Reading an Antibody Interface: Changes Against a DUF1491 Domain Protein

The target is a DUF1491 domain-containing protein from Rhodobacterales, and the chain shown may be only one domain of it. The binder is an antibody Fv, a heavy-chain variable domain paired with a light-chain variable domain.

Target sequence: MSEIGMTLSRLSSDSWISSYRQHLQLEGIPFYILKKGNSVAGSILIKVSMSGDLAKVYHNVLDAKGDSNWDVLIEGNHEEIDKSLERQISFDSDLWLLEVEEKEGKCLLDKPFLKRG

Starting binder: VH: DVQLQESGPSLVKPSQTLSLTCSVTGDSIRFIPWSWIRKFPGNRLEYMGYVTPTGSAIYNPSLKSRISITRDTSKNQYYLDLNSVTTEDTATYYCANKNLKYWGQGTLVTVSA VL: DIVLTQSPATLSVTPGNSVSLSCRASQSVGAGLHWYQQKSHESPRLLIKYADQLVSGIPSRFRGRGRGTRFRLSINSVETEDFGMYFCQQSLLSIKTFGGGTKLEIK

Residues are numbered sequentially along each chain as shown, not by an antibody numbering scheme. Every structure and every binding effect described here is a computational prediction, not a measurement.

The site combines a helix, two strands and nearby loops. The heavy chain covers the helix from E80 to F91, where charged residues (E80, K83, R87) alternate with polar and greasy ones, and the strand around L73 and I74. The light chain covers the strand around L62, the loop from N38 to A41, and R10. Loop residues D92 and D94 add negative charge between the two halves. In the starting model, heavy-chain F31, I32 and W34 lie against the helix, heavy-chain T54 pairs with L73 through the backbone, and light-chain S94 does the same with L62.

Trial 1. The changes are heavy-chain N97D with light-chain Y50T and L92D, and together they are predicted to be neutral, so the parent sequence stays as it was. Heavy-chain D97 still packs against target F91, as N97 did. Light-chain Y50 covers target N38, A41 and D94, whereas T50 offers only a hydrogen bond to D94. Light-chain L92 rests on R10 and L62; D92 instead forms a salt bridge with R10, as opposite charges allow. Heavy-chain N99 loses its hydrogen bonds to F91 and D92, so gains and losses may roughly cancel.

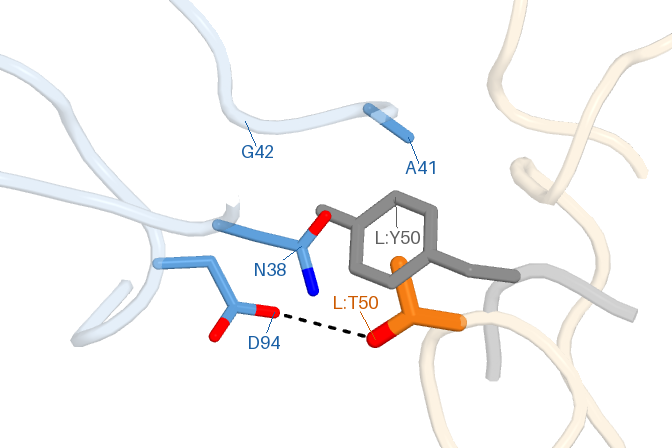
Light-chain Y50T beside target N38, A41, G42 and D94, with the old side chain in gray, the new one in orange and the target in blue. Dashes in these pictures mark polar contacts in a single prediction; only those that persist from model to model count as bonds in the text.

Trial 2. Heavy-chain D27W and light-chain L93K are the changes, and the modelled interface deteriorates sharply; neither is kept. In the parent sequence, heavy-chain D27 forms a salt bridge with target R87 and touches F91, while light-chain L93 packs on L62, D63 and A64. The model settles on no reliable arrangement for the variant, so there are no new contacts to read. Tryptophan cannot supply the negative charge that faces R87, and lysine brings a charge to the greasy surface of L62 and A64. Either could plausibly hurt, and the pair cannot be separated.

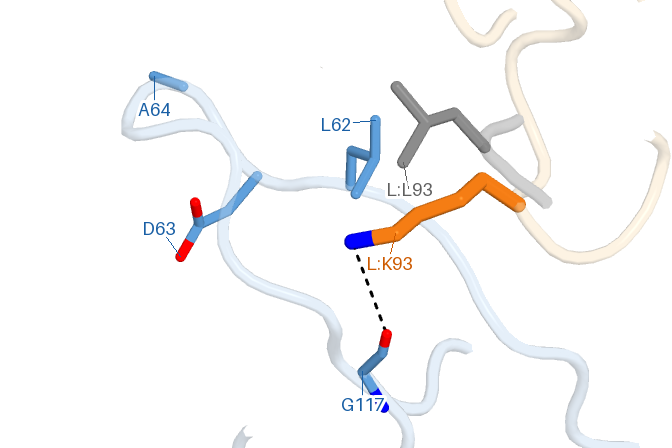
Light-chain L93K near target L62, D63, A64 and G117.

Trial 3. With heavy-chain Y50K and N97T and light-chain S28A, the design is much less likely to bind, by the model, and the parent sequence is unchanged. Heavy-chain Y50 packs on target H59, N97 packs on F91, and light-chain S28 only grazes R10. No trustworthy pose emerges for the variant. One plausible factor is that lysine has no aromatic ring to set against H59, but the three changes arrive together and the blame cannot be assigned.

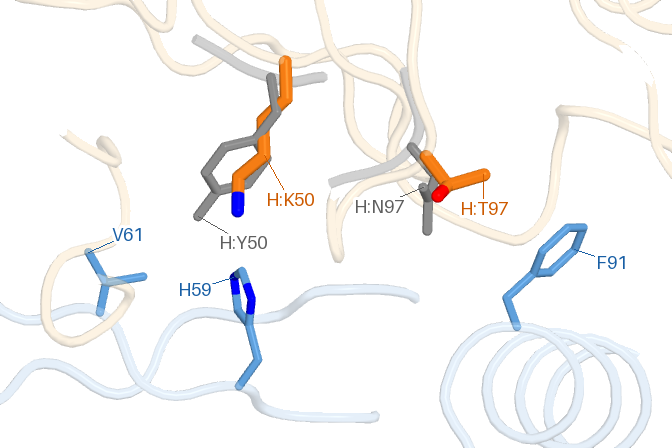
Heavy-chain N97T and Y50K, with target H59, V61 and F91.

Trial 4. Three heavy-chain changes, T52F, T54A and K98G, have a negative predicted effect, and none is carried forward. F52 keeps the packing of T52 on target L73 and extends it to H59. A54 retains the backbone pairing with L73 but loses the side-chain packing there. K98 had only brushed H59, and G98 makes no lasting contact. Elsewhere, heavy-chain K101 gives up its hydrogen bond to the backbone of S90. Alanine's small side chain probably leaves L73 less well covered, though the other changes may contribute.

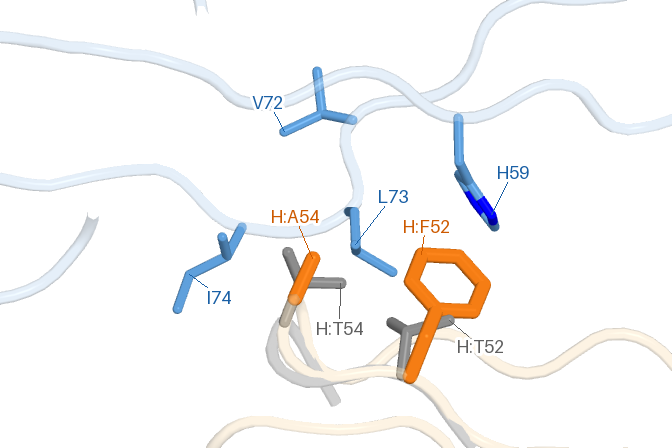
Heavy-chain T54A and T52F, with target H59, V72, L73 and I74.

Trial 5. Heavy-chain F31K and P33V are made together, and the modelled interface deteriorates; the parent sequence stands. F31 packs on target K83, S84 and R87, with backbone hydrogen bonds to S84 and Q88. K31 keeps only the packing on S84 and the bond to Q88. V33, like P33, makes only marginal contact. The salt bridge from heavy-chain R30 to E80 also disappears, as do hydrogen bonds from N99 and K101. Placing a positive lysine near K83 and R87, in place of an aromatic ring, is a likely source of trouble.

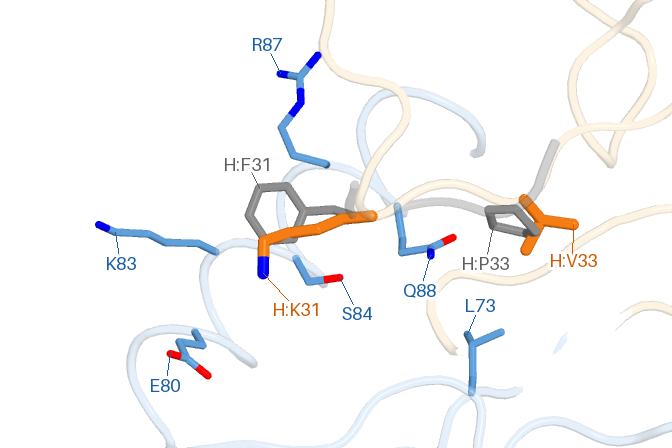
Heavy-chain F31K and P33V, with target L73, E80, K83, S84, R87 and Q88.

Trial 6. Heavy-chain K98S and light-chain S94I are predicted to be strongly deleterious and are dropped. K98 has little to lose, since it merely skims target H59. Light-chain S94 does more: it pairs with L62 backbone to backbone, and its side chain also hydrogen-bonds to the L62 backbone. The variant yields no dependable pose. Isoleucine's side chain cannot form hydrogen bonds, which may matter here, although K98S was changed at the same time.

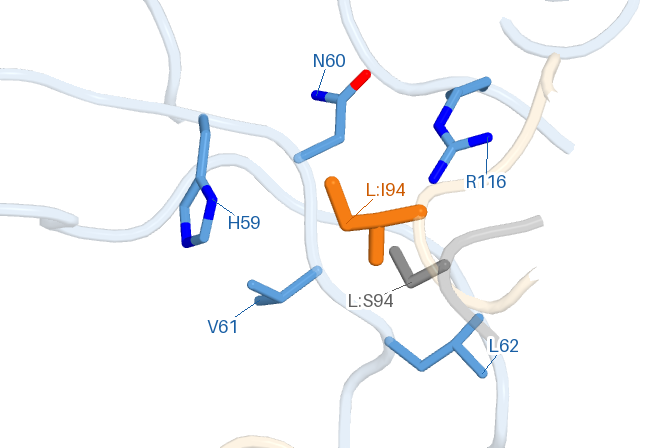
Light-chain S94I near target H59, N60, V61, L62 and R116.

Trial 7. The changes are heavy-chain P53L and light-chain L92A; the predicted effect is strongly negative, and the parent sequence is retained. P53 packs on target L73 and I74, and L92 packs on R10 and L62. Again the model finds no arrangement it can support. Leucine is as greasy as proline, and alanine is simply smaller than leucine, so the known contacts do not explain so large a drop.

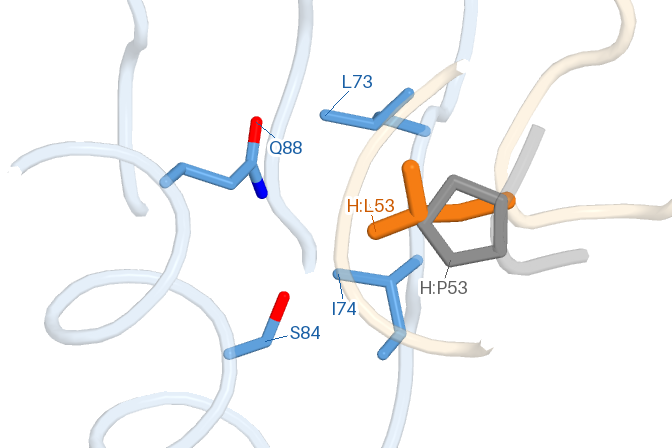
Heavy-chain P53L near target L73, I74, S84 and Q88.

Trial 8. Heavy-chain P53M joins light-chain V29L and Y50K, and the variant is less likely to bind, by the model, so nothing is kept. M53 still packs on target L73 and I74 and even adds a backbone pairing with L73. Light-chain K50 exchanges the packing of Y50 on N38, A41 and D94 for a hydrogen bond to the A41 backbone. Position 29 has no steady contact before or after. Heavy-chain V2 and D27 lose their packing on F91, while heavy-chain Y50 gains a hydrogen bond to H59. The losses may outweigh the gains, but no single change can be held responsible.

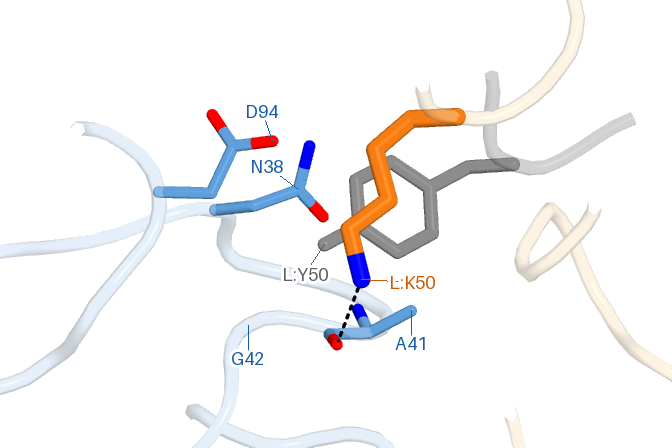
Light-chain Y50K near target N38, A41, G42 and D94.

Trial 9. Two neighboring heavy-chain changes, D27F and I32E, make the modelled interface much worse, and the parent sequence remains in place. D27 had held target R87 through a salt bridge; F27 only packs on it. E32 takes over a salt bridge to R87 but gives up the packing of I32 on R87, Q88 and F91. The whole binder also shifts on the target, costing W34 its packing on F91 and T54 its backbone pairing with L73. A charged glutamate is probably a poor substitute for isoleucine beside F91.

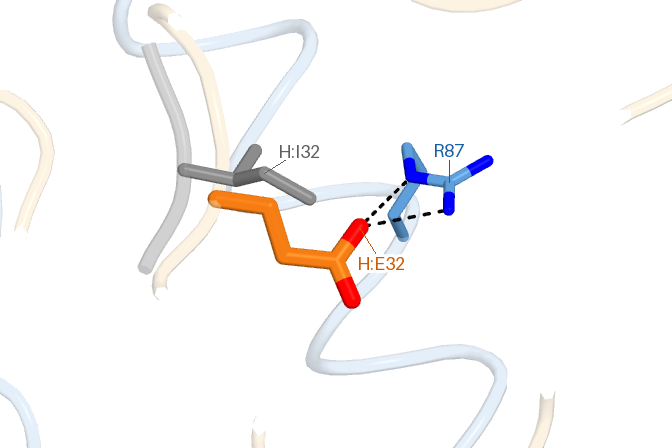
Heavy-chain I32E near target R87, with the old binder laid onto the new pose.

Trial 10. Heavy-chain P53E and Y102R, combined with light-chain L92Y, are predicted to be deleterious, and the parent sequence is not altered. The new residues do make contacts: E53 still packs on target L73 and I74 and adds a hydrogen bond to Q88, R102 still packs on F91, and Y92 adds a backbone hydrogen bond to R10. Heavy-chain K101 also gains a salt bridge with D94. Against this, T54 loses its backbone pairing with L73, and N99 its hydrogen bond to the F91 backbone. The new polar contacts may not repay those losses.

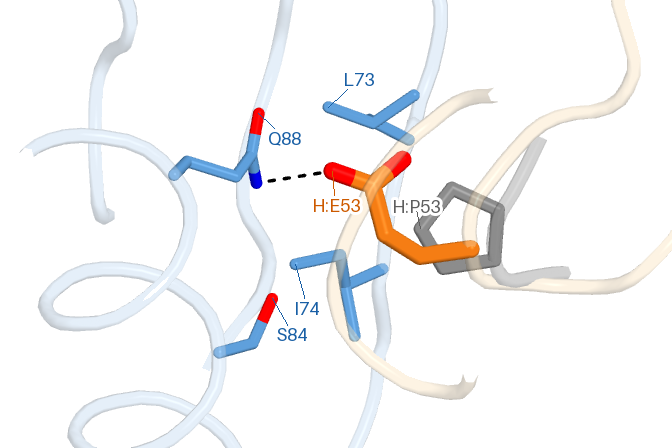
Heavy-chain P53E near target L73, I74, S84 and Q88.

Trial 11. A single change, heavy-chain P33H, has a negative predicted effect and is not adopted. P33 scarcely meets target Q88, while H33 packs on L73. Its neighbors rearrange: F31 gives up K83 and its backbone hydrogen bond to S84 while touching I74, and T52 no longer packs on L73. Because this change is tested alone, the result belongs to it. Histidine's greater bulk may be displacing better-placed neighbors.

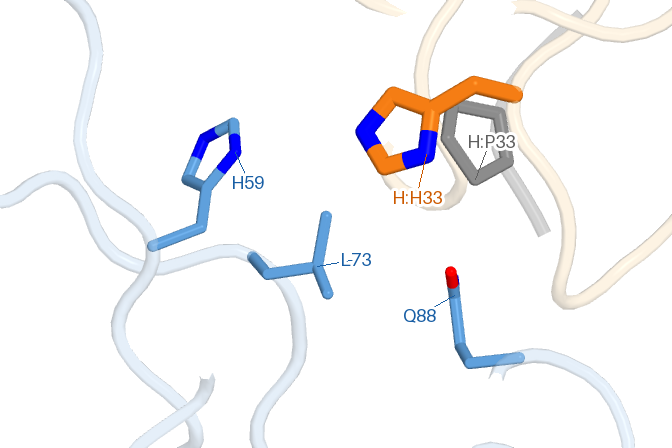
Heavy-chain P33H near target H59, L73 and Q88.

Trial 12. Heavy-chain T54V is paired with light-chain V55M, and the modelled interface improves; both changes enter the parent sequence. V54 keeps the backbone pairing of T54 with target L73 and widens its packing to V72, L73 and I74. Position 55 of the light chain has no steady target contact in either form. Heavy-chain Y50 gains a hydrogen bond to H59, while light-chain Q53 loses one to N38. Valine's apolar side chain suits this greasy strand, so the contacts point toward V54, though no variant tests it alone.

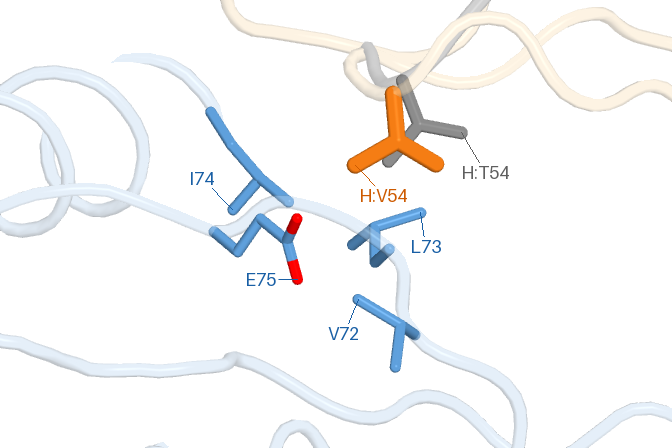
Heavy-chain T54V near target V72, L73, I74 and E75.

Trial 13. Heavy-chain R30M and Y102L, with light-chain S28N, are predicted to be neutral, and the parent sequence is left alone. R30 forms a salt bridge with target E80, which M30 cannot replace. L102 still packs on F91, as Y102 did, and N28 makes only passing contact with L8 and R10. Heavy-chain W34 loses its packing on F91, while light-chain K49 gains a hydrogen bond to S93. Leucine is apolar enough to keep covering F91, which may help offset the lost charge pair.

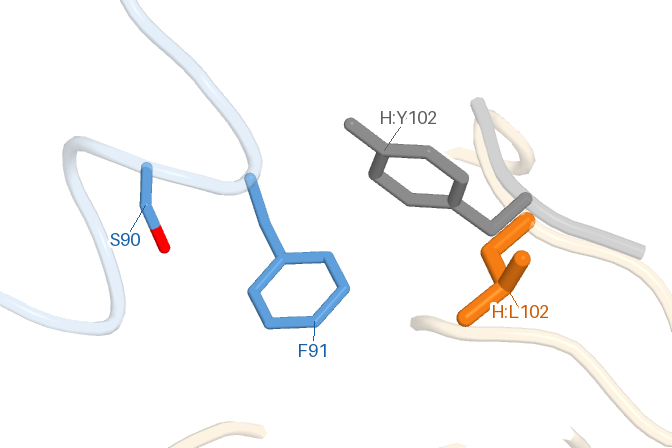
Heavy-chain Y102L near target S90 and F91.

Trial 14. Heavy-chain F31W is tested by itself, and the variant is more likely to bind, by the model; W31 joins the parent sequence. F31 already packs on target K83, S84 and R87. W31 keeps all three and reaches I74 and E80 as well, retaining the backbone hydrogen bond to S84 though not the one to Q88. Tryptophan's larger aromatic surface plausibly accounts for the gain.

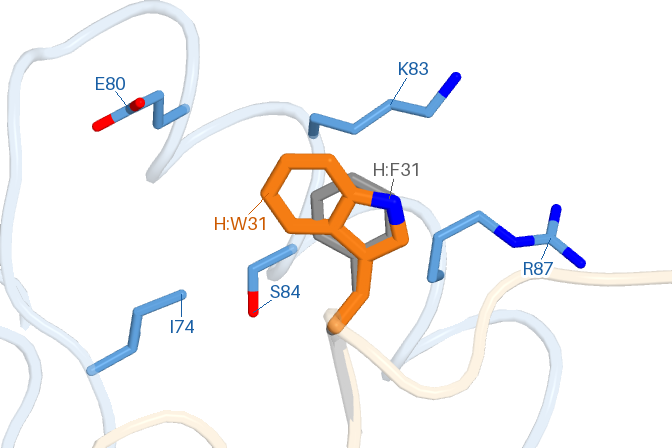
Heavy-chain F31W near target I74, E80, K83, S84 and R87.

Trial 15. The changes are heavy-chain P53M with light-chain L92K and S94Y, and they are predicted to be strongly deleterious, so all three are discarded. M53 again keeps its packing on target L73 and I74 and adds a backbone pairing with L73. K92 holds L62 but loses L8. Y94 preserves the backbone pairing with L62 and packs on V61, L62 and D63, yet the side-chain hydrogen bonds of S94 to the backbones of N60 and L62 are gone. Heavy-chain V54 and I58 also lose packing on the strands. Tyrosine may be too large where serine sat, but the combination hides its share.

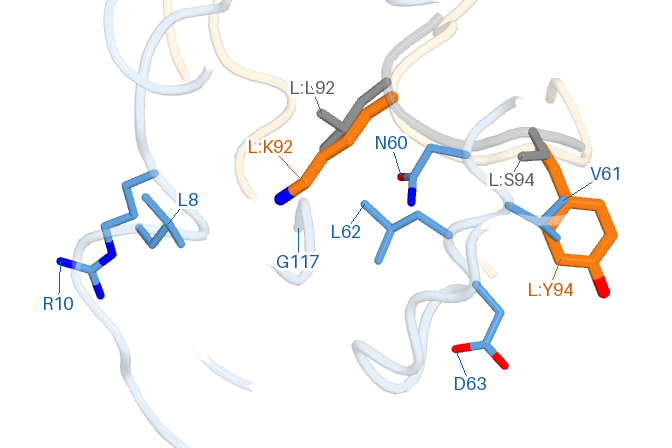
Light-chain S94Y and L92K, with target L8, R10, N60, V61, L62, D63 and G117.

Trial 16. Heavy-chain I32V and N99F, together with light-chain Y50I, leave the prediction essentially unchanged, and the parent sequence is kept. V32 touches the same target residues as I32: R87, Q88 and F91. F99 packs on D92 but cannot reproduce the side-chain hydrogen bonds of N99 to D92 and the F91 backbone. Light-chain I50 keeps N38 and D94 but loses A41. Valine is apolar like isoleucine, which fits its ability to hold the same surface.

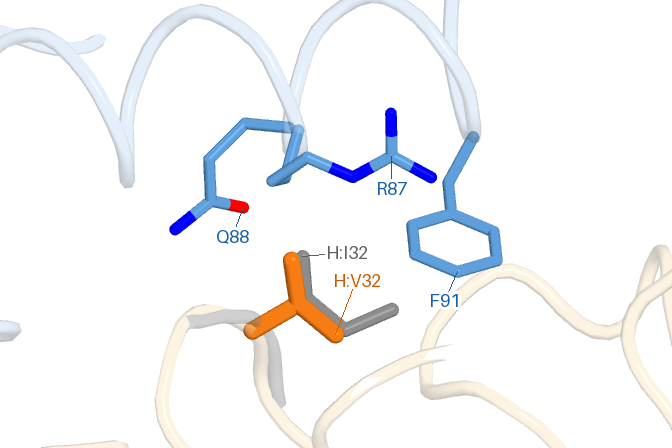
Heavy-chain I32V near target R87, Q88 and F91.

Trial 17. Three adjacent light-chain changes, G30D, A31I and G32N, have a positive predicted effect, and all become part of the parent sequence. A31 had only skirted target V40; I31 packs on both V40 and A41. D30 and N32 add no more than light touches, to V40 and A41 respectively. Some contacts are lost, including the hydrogen bond from heavy-chain N99 to D92. The larger apolar side chain of I31 is the likeliest contributor, but the three are never separated.

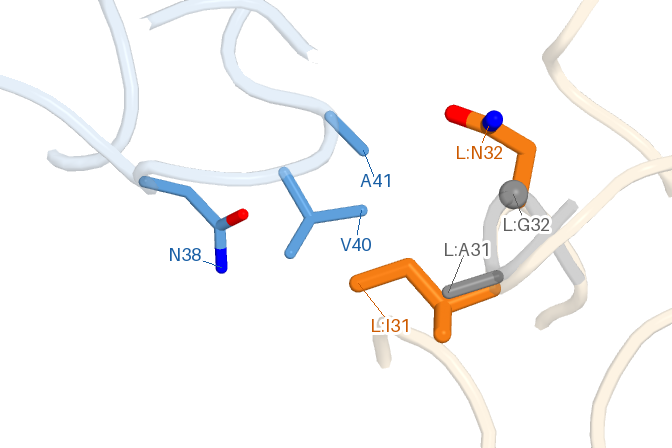
Light-chain A31I and G32N, with target N38, V40 and A41.

Trial 18. Heavy-chain Y50N and light-chain Y50F are introduced together, and the modelled interface deteriorates badly; both are rejected. Heavy-chain Y50 hydrogen-bonds to target H59, and light-chain Y50 packs on A41 and D94. The variant gives no pose worth trusting. Asparagine lacks the aromatic ring of heavy-chain Y50, a possible cause. Phenylalanine differs from tyrosine only by a hydroxyl, and the listed contacts do not show what its loss would cost.

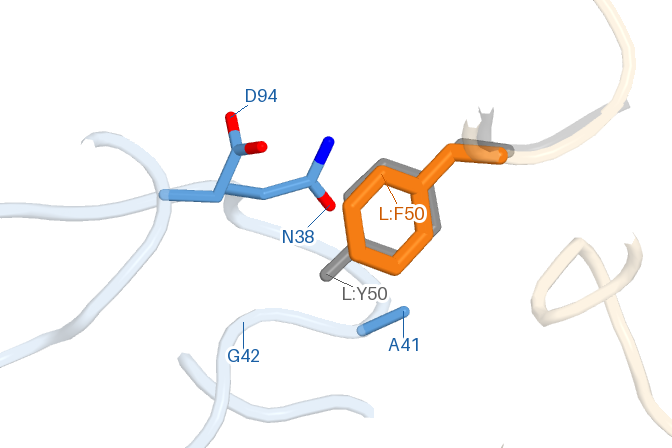
Light-chain Y50F near target N38, A41, G42 and D94, with the variant laid onto the earlier design's pose.

The best design is therefore the parent sequence left by Trial 17. It carries heavy-chain F31W and T54V and light-chain G30D, A31I, G32N and V55M, and its predicted binding is far better than that of the starting binder.

Final binder: VH: DVQLQESGPSLVKPSQTLSLTCSVTGDSIRWIPWSWIRKFPGNRLEYMGYVTPVGSAIYNPSLKSRISITRDTSKNQYYLDLNSVTTEDTATYYCANKNLKYWGQGTLVTVSA VL: DIVLTQSPATLSVTPGNSVSLSCRASQSVDINLHWYQQKSHESPRLLIKYADQLMSGIPSRFRGRGRGTRFRLSINSVETEDFGMYFCQQSLLSIKTFGGGTKLEIK

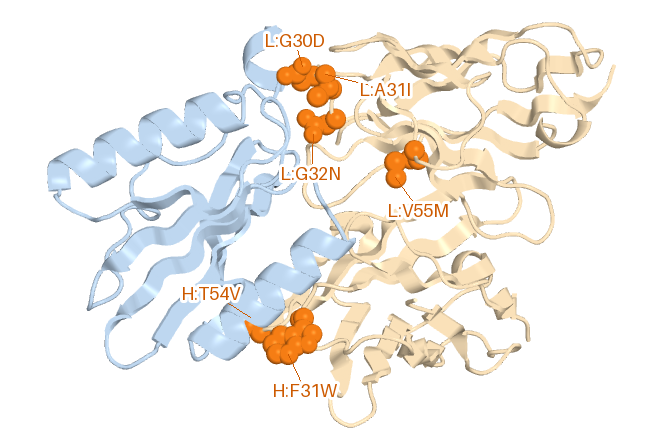
The whole final complex, with the target in pale blue, the binder in pale orange and the side chains that differ from the start as orange spheres.

What does this target want from a binder? On the helix, the predictions favor a large aromatic side chain at heavy-chain 31. Tryptophan improves on phenylalanine when tested alone, whereas lysine appears in a losing pair. Heavy-chain 32 favors an apolar residue against F91: valine is tolerated, while glutamate coincides with a shifted pose. An acidic residue at heavy-chain 27 matches R87, and both aromatic replacements fall in strongly losing combinations.

On the strand around L73, the predictions favor an apolar, branched side chain at heavy-chain 54 that leaves the backbone pairing intact, with valine ahead of threonine and alanine in a losing set. Proline is best left at heavy-chain 33, where histidine alone does harm, and probably at 53, where leucine, methionine and glutamate all appear in losing combinations. Tyrosine at heavy-chain 50 looks worth keeping opposite H59.

For the light chain, the predictions favor small, polar serine at 94 against L62, an apolar residue at 93, and probably isoleucine at 31 against V40 and A41. Light-chain 50 and 92 are harder to read, since each tolerates some replacements in one combination and appears in losing ones elsewhere. The salt bridge from heavy-chain R30 to E80 and the side-chain hydrogen bonds of N99 seem dispensable in the combinations tried.

The main things to avoid are charge set against the greasy patches and bulk that displaces well-placed neighbors. A new contact is not enough by itself: several variants gain hydrogen bonds or salt bridges and are still predicted to bind less well.